# Nanobody design against the UPF0235 protein DMG25_06160

The target was DMG25_06160, a UPF0235 family protein from Acidobacteriota. The site lay mostly on its β-strands and an adjoining loop, and offered a mix of hydrophobic side chains, charged groups and accessible backbone.

Target sequence: MARLPETSFHIDGNSVSFWVQVKPRSSRQGLELASPGELYLRIHAAPTEGQANEACVQFLARHLRLPQNSVSILAGSRSRRKLIRVTGRSARETVERLQTLVALGTEKESPESKAGRKRSRERGRLTTDN

Starting nanobody (VHH) sequence: QVQLQESGGGLVQAGGSLRVSCAASGRTSSIEATAWFRQAPGKEREFLAAMLREGITDYGDSVRGRFTISRDYAKNSVDLQLDGLRPEDTAVYYCAAALRLRDIENPNNFDYWGQGTQVTVSS

Backbone model:
């Protein structure tokens, strides 16, 4: 089980809080487990405070399927290390979605994934990578 | 309707330790975060540490590893243990409380402030 330990998230009611190390100017956006208890949040945006902060909020809100105002930066607005709080309908559901994001972000391209790119996806160019 | 009172400041030699305490009274159940800041003459207010109601802690880079924030439930206070003190730690130390959580390292996001307690570290 390559799931993030539950102790990486601080739960209060429907809110889930966690630390991330932000990696700006990344070619791929994603949430990944760098080491036990340490999350990286990769974003396209430049490292300026406003752009990085907005990109973090937009990425998380989009992938957690929540409004942007459900995601806030509680600490580290001027730092790469940020404390994020997400308030959804259910802390359990939010944690599950975060763990799914981490699993996707830590996987390398698999042989099946490479081979499968030639199949039914050719219908359209629906997947421009994030 | 929150009042904050700092205590525990004083004079200490370099390398020494001091414990400052922030006692809260009034509508304390409304407090979402308590933080410590300091201000030396001629400098801007510097974030030191914060504690959220649920126990999450955050530290400024200059004091991480030397200062420890904790809650004293018996005294209903939020304390800051100051270890490995240096002359450059000399400042007035302020306690602050926020009723809403926003960037907790920004002093402008705090609604209530104590009067401050002086910490002086001699060489």
């Amino acid at each position: 089980m390559a799931r993030l330990p539950e102790t990486s998230f601080h739960i209060d009611g429907n809110s889930v809080s966690f630390w991330v190390q932000v990696k700006p100017r990344s070619s791929r956006q994603g949430l990944e487990l760098a080491s036990p208890g340490e999350l990286y949040l990769r974003i396209h945006a430049a490292p300026t405070e406003g752009q990085a902060n907005e990109a973090c909020v937009q990425f998380l809100a989009r992938h957690l399927r929540l409004p942007q105002n459900s995601v806030s930066i509680l600490a580290g607005s001027r730092s790469r290390r940020k404390l994020i709080r997400v308030t959804g309908r259910s802390a359990r559901e939010t944690v599950e979605r975060l763990q799914t994001l981490v699993a996707l972000g830590t996987e390398k391209e698999s042989p099946e994934s490479k081979a499968g790119r030639k199949r039914s996806r050719e219908r359209g160019r629906l997947t421009t990578d994030n | 309707q929150v009042q904050l009172q700092e205590s525990g400041g004083g004079l200490v030699q370099a390398g020494g330790s001091l414990r400052v305490s922030c006692a809260a009274s009034g509508r304390t159940s409304s407090i979402e975060a308590t933080a410590w800041f300091r201000q030396a003459p001629g400098k801007e207010r510097e974030f030191l540490a914060a504690m959220l109601r649920e126990g999450i802690t955050d530290y400024g880079d200059s004091v991480r590893g030397r200062f420890t924030i904790s809650r004293d439930y018996a005294k209903n206070s939020v304390d800051l243990q100051l270890d490995g003190l240096r002359p450059e730690d000399t400042a007035v130390y302020y306690c602050a409380a926020a009723l809403r959580l926003r960037d907790i390292e920004n002093p402008n996001n705090f609604d209530y402030w104590g009067q401050g307690t002086q910490v002086t570290v001699s060489s």

All structures and outcomes described here were computed, and none was measured in an experiment. Residues are numbered sequentially along each chain, without an antibody numbering scheme.

In the starting binder's CDR2, Arg53 formed a salt bridge with target Asp12, while Glu54 paired with target Arg85 and also sat close to the like charge of Asp12. Binder Ile56 rested against target His10 and Leu83, and binder Asp58 against target Trp19. In CDR3, Leu101, Asp103, Ile104 and Glu105 ran along the target from Leu74 to Ser77.

Each variant was made from the best design so far, called the reference, and compared with it.

## CDR2 on the strands and CDR3 beside the loop

The variant L52W/D58N was expected to reduce affinity sharply. Binder Leu52 had only grazed target Leu74, Leu83 and Arg85, and Asp58 had lain against target Trp19. After the swaps, the nanobody could not be placed reliably. Tryptophan may have been too large for the space at position 52, although its effect could not be separated from that of D58N.

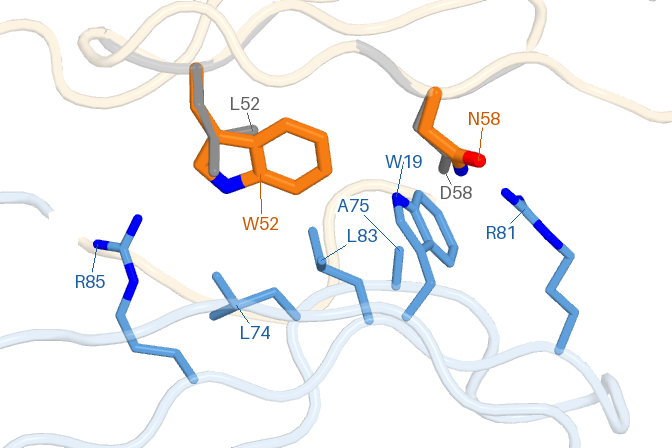
L52W/D58N overlaid on the reference pose, with old side chains in gray, new ones in orange and target residues, including Trp19, Leu74, Leu83 and Arg85, in blue. These views use one predicted model apiece and draw its polar contacts as dashes; the text counts only contacts that most of the models share.

For I56L/L101Q, the prediction was reduced affinity. Binder Leu56 kept the contacts with target His10 and Leu83. Gln101 traded leucine's packing against target Leu74 for a hydrogen bond to target Arg85, and binder Asp103 gained a backbone hydrogen bond with Leu74. These polar gains may not have repaid the lost hydrophobic contact, or leucine may have fitted position 56 less well.

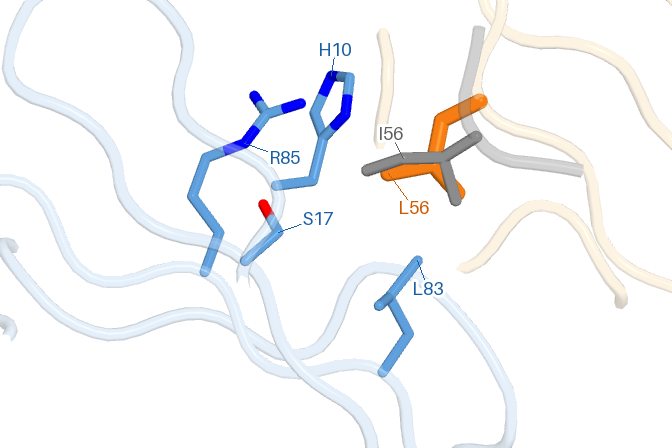
I56L beside target His10, Ser17, Leu83 and Arg85.

The aromatic pair I56Y/D58W was expected to reduce affinity. Binder Tyr56 still met target His10 and Leu83, while Trp58 reached beyond target Trp19 to Ala75, Arg81, Lys82 and Leu83. Binder Tyr59, Asp61 and Arg64 also made new interactions with target Arg81. The contacts did not explain the loss, and showed that a broader interface need not be a better one.

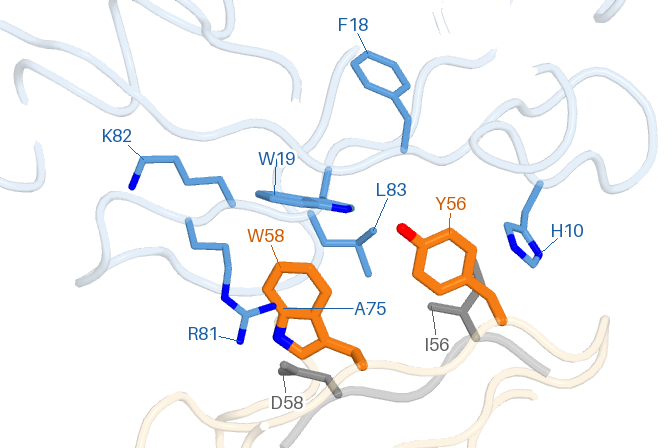
I56Y/D58W with target His10, Trp19, Ala75, Arg81, Lys82 and Leu83.

With T57Y/E105V, expected affinity fell steeply. Binder Thr57 had just brushed target Trp19, whereas Glu105 had leaned on target Ala75 and hydrogen-bonded to the backbone of Gly76. The variant had no dependable binding geometry. A valine side chain cannot make that hydrogen bond, which was a plausible cause, though the bulk of Tyr57 could also have mattered.

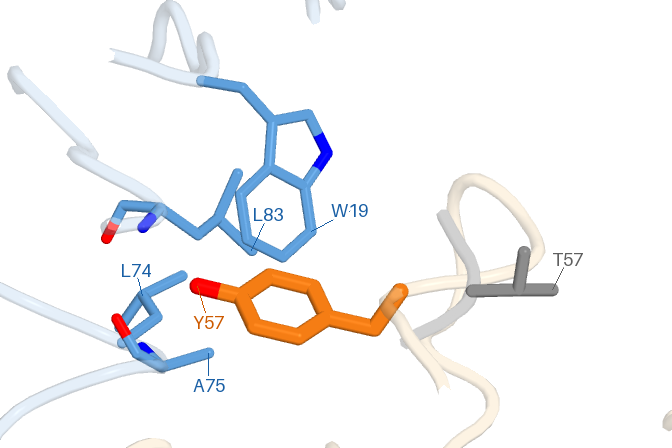
T57Y overlaid on the reference pose, near target Trp19, Leu74, Ala75 and Leu83.

L52G/E105R was predicted to reduce affinity greatly, and its position on the target was uncertain. Glycine removed the binder side chain lying near target Leu74, Leu83 and Arg85, and may have loosened CDR2. Arginine put a long, positive hydrogen-bond donor where an acceptor had met the backbone of target Gly76. Either swap could have been responsible.

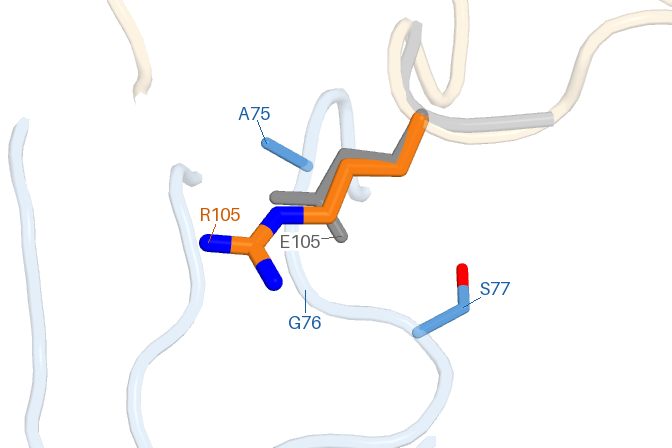
E105R overlaid on the reference pose, beside target Ala75, Gly76 and Ser77.

The swaps T57E/R102D/D103E were expected to enhance affinity. The contacts hardly changed: binder residues 57 and 102 stayed at the fringes of target Trp19 and Leu74, respectively, and Glu103 kept the hydrogen bond to target Ser77. Added negative charge might have suited the nearby target arginines, but no contact accounted for the gain. All three swaps were carried forward in the new reference.

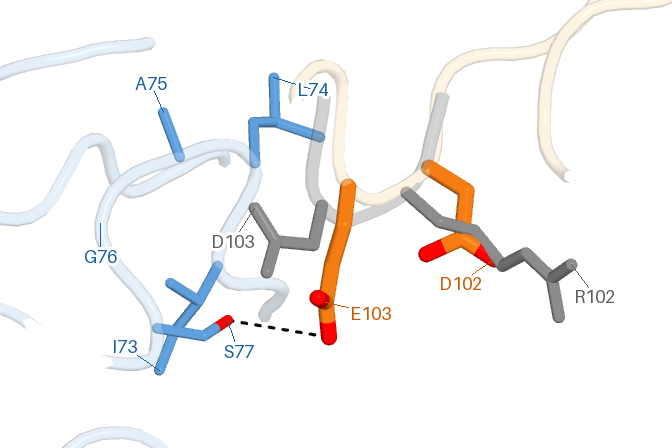
R102D/D103E along the target stretch from Ile73 to Ser77.

## Around target Asp12 and Ser77

A large reduction in affinity was expected from R53T/I56Y. In the reference, binder Arg53 paired with target Asp12, and Ile56 nestled among target His10, Trp19 and Leu83. No trustworthy complex emerged for the variant. Threonine could not have kept the salt bridge, and since Tyr56 had appeared earlier in a variant that held its place, losing Arg53 was a reasonable but unproven explanation.

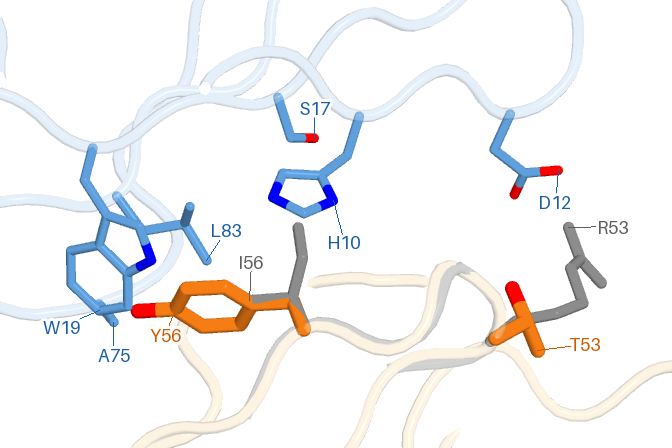
R53T/I56Y overlaid on the reference pose, with target His10, Asp12, Trp19 and Leu83.

R100K/E103Y was expected to reduce affinity markedly. Neither arginine nor lysine at binder position 100 touched the target consistently. Tyr103 retained a hydrogen bond to target Ser77 and added packing against Leu74, Ala75 and Ser77, while binder Asp58 picked up target Ala75. Nothing in these contacts explained the drop. Arg100 might have supported the shape of CDR3, but that swap was never tested alone.

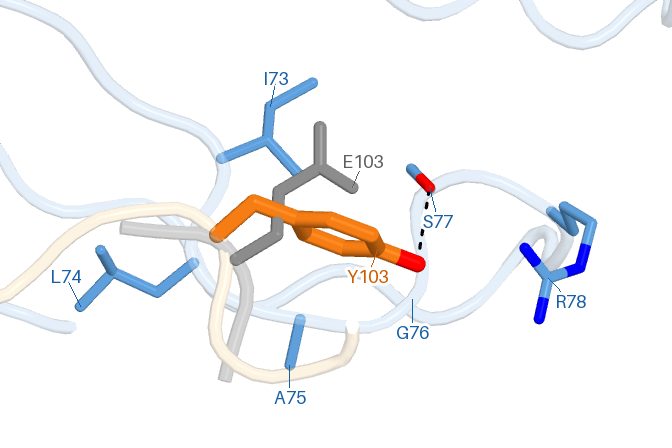
E103Y beside the target segment from Ile73 to Arg78.

Combining R53T/I56Y/D102E gave a much lower predicted affinity. As with R53T/I56Y, the nanobody found no convincing placement. Lengthening the acidic side chain at binder position 102, which had scarcely reached target Leu74, did not make up for the changes opposite target Asp12 and His10.

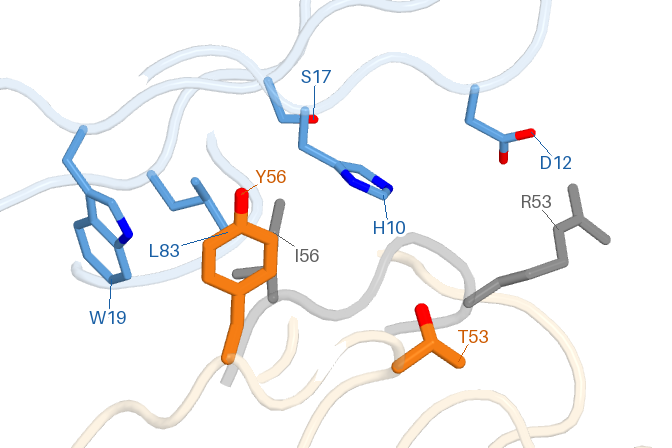
R53T/I56Y with target His10, Asp12, Ser17, Trp19 and Leu83.

## The strand around target Leu74

The variant L101P/D102K was expected to enhance affinity. Binder Leu101 had packed against target Leu74 and Arg85, but proline only skimmed them, and Lys102 stayed as marginal to Leu74 as aspartate had been. Proline restricts the backbone and may have steadied CDR3 in a suitable shape, though the contacts themselves offered no explanation. The charge reversal suggested that position 102 did not need an acid. This variant became the reference.

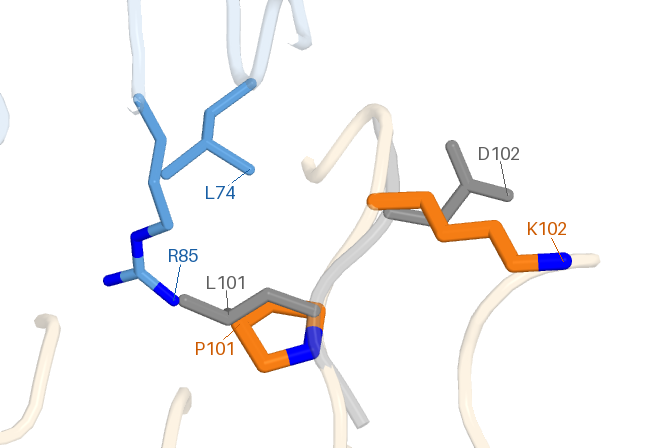
L101P/D102K next to target Leu74 and Arg85.

With D58V/E103Y, the prediction was enhanced affinity. Binder Val58 kept the contact with target Trp19 and added Ala75, a nonpolar setting that plausibly suited valine better than aspartate. Tyr103 gave up the hydrogen bond to target Ser77 and lay against Ile73 and Ser77, while its backbone hydrogen-bonded to the backbone of target Ile73 and Leu74.

Both swaps entered the reference. E103Y had fared very differently alongside R100K, before positions 101 and 102 changed, so either the partner swap or the surrounding loop probably shaped the outcome.

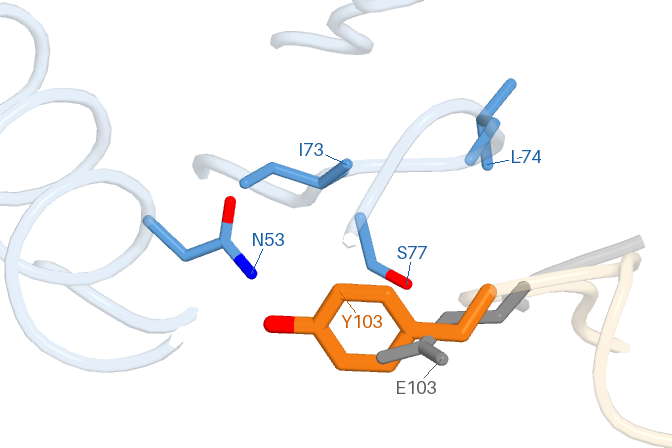
E103Y with target Asn53, Ile73, Leu74 and Ser77.

## The face around target His10 and the CDR3 edge

I56H/Y103L/E105Q was expected to reduce affinity severely, and no reliable bound arrangement was found. The swaps put a more polar residue among target His10, Trp19 and Leu83, removed the ring lying against target Ile73, and neutralized the carboxylate near target Gly76. With both binder loops disturbed, the loss could not be assigned to one swap.

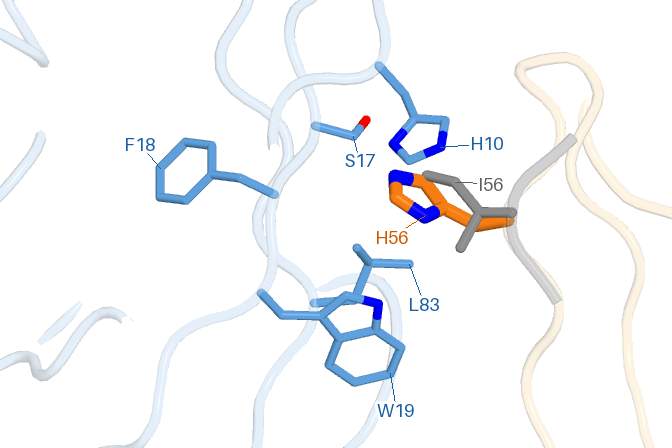
I56H among target His10, Ser17, Phe18, Trp19 and Leu83.

The swaps L52F/E54T/N106D were expected to leave affinity about unchanged. Binder Phe52 made fuller contact with target Leu74 and Leu83 than leucine had. Thr54 touched target His10 and Asp12 and relieved the like-charge pairing with Asp12, but lost glutamate's hydrogen bond to target Ser17 and salt bridge to Arg85. Binder position 106 made no lasting contact before or after. Gains and losses may have cancelled, and the reference was kept.

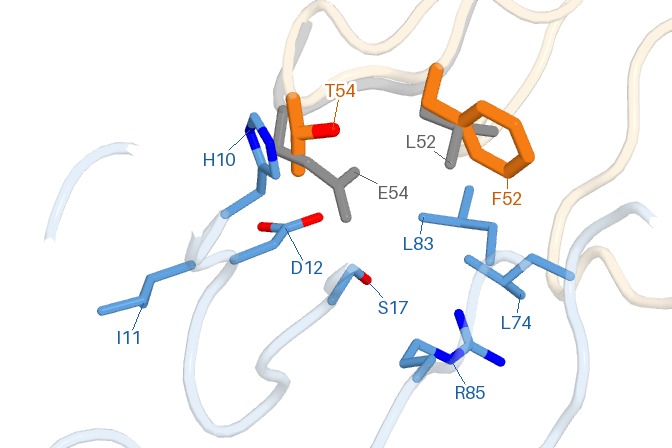
L52F/E54T with target His10, Asp12, Ser17, Leu74, Leu83 and Arg85.

Reduced affinity was predicted for E57T/P101L/Y103L. Binder Thr57 remained at the edge of target Trp19, and Leu101 reached target Arg85 as well as Leu74, against which proline had by then settled. Leu103 packed against target Ala75 and Ser77 but lacked the backbone hydrogen bonds to Ile73 and Leu74. Losing that pairing, perhaps together with proline's rigidity, was a plausible cause.

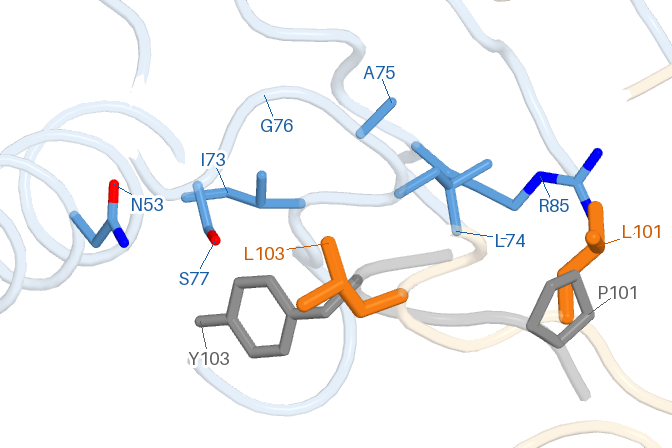
P101L/Y103L with target Ile73, Leu74, Ala75, Ser77 and Arg85.

E54S/I56H/V58Y was expected to reduce affinity by a wide margin. Binder Ser54 lost the links to target Ser17 and Arg85 and only grazed His10. His56 kept target His10 but lost Trp19 and Leu83, while Tyr58 met the same target residues as valine had. The thinner contacts at positions 54 and 56 seemed the likeliest explanation. Since an earlier variant had lost Glu54 at no net cost, the packing at 56 may have mattered more.

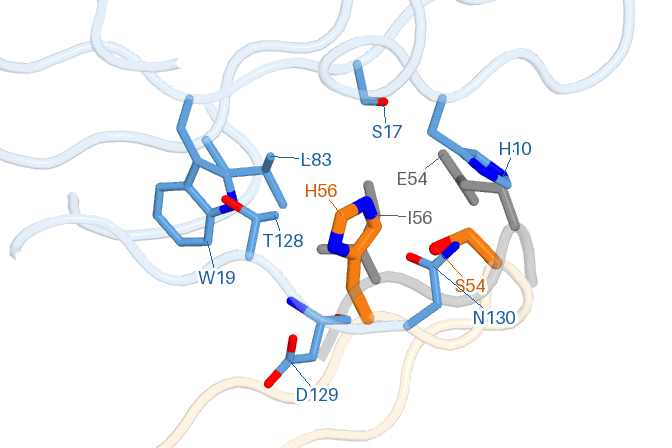
E54S/I56H with target residues including His10, Ser17, Trp19 and Leu83.

## The whole interface

The best design overall was the reference established by D58V/E103Y. It differed from the starting nanobody by T57E/D58V/L101P/R102K/D103Y, which together were expected to enhance affinity greatly, and its interface was modelled with confidence.

Final sequence: QVQLQESGGGLVQAGGSLRVSCAASGRTSSIEATAWFRQAPGKEREFLAAMLREGIEVYGDSVRGRFTISRDYAKNSVDLQLDGLRPEDTAVYYCAAALRPKYIENPNNFDYWGQGTQVTVSS

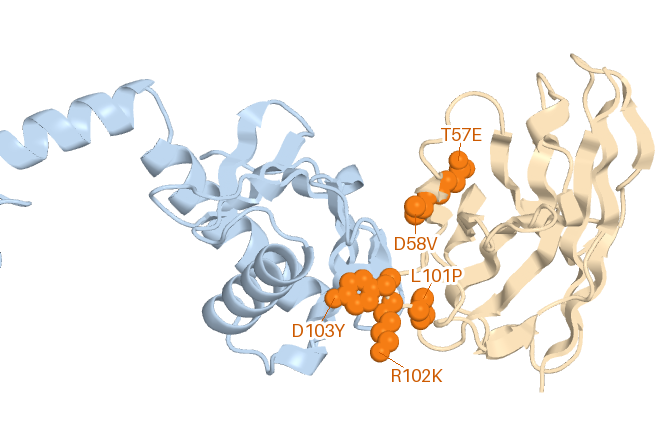
The final complex, with the target in pale blue, the binder in pale orange and side chains that differ from the start as orange spheres.

Opposite the target's charged residues, the predictions favored complementary charges: binder Arg53 paired with target Asp12, and binder Glu32 and Glu54 with target Arg85, although Glu54 was replaceable in one combination. On the neighboring face they favored compact hydrophobic side chains, with binder Ile56 against target His10, Trp19 and Leu83, and binder Val58 against target Trp19 and Ala75.

In CDR3, the favored design had Pro101 against target Leu74, an aromatic Tyr103 and a hydrophobic Ile104 pairing backbone to backbone with the target strand, and an acidic Glu105 reaching the backbone of target Gly76. Binder positions 57 and 102 were peripheral, and 102 accepted either charge.

The predictions disfavored variants that removed binder Arg53 or Glu105, replaced Ile56, put tryptophan or glycine at 52, a large aromatic at 58 or leucine at 103, or carried L101Q or R100K. Every variant combined several swaps, so these preferences for individual positions remained inferences.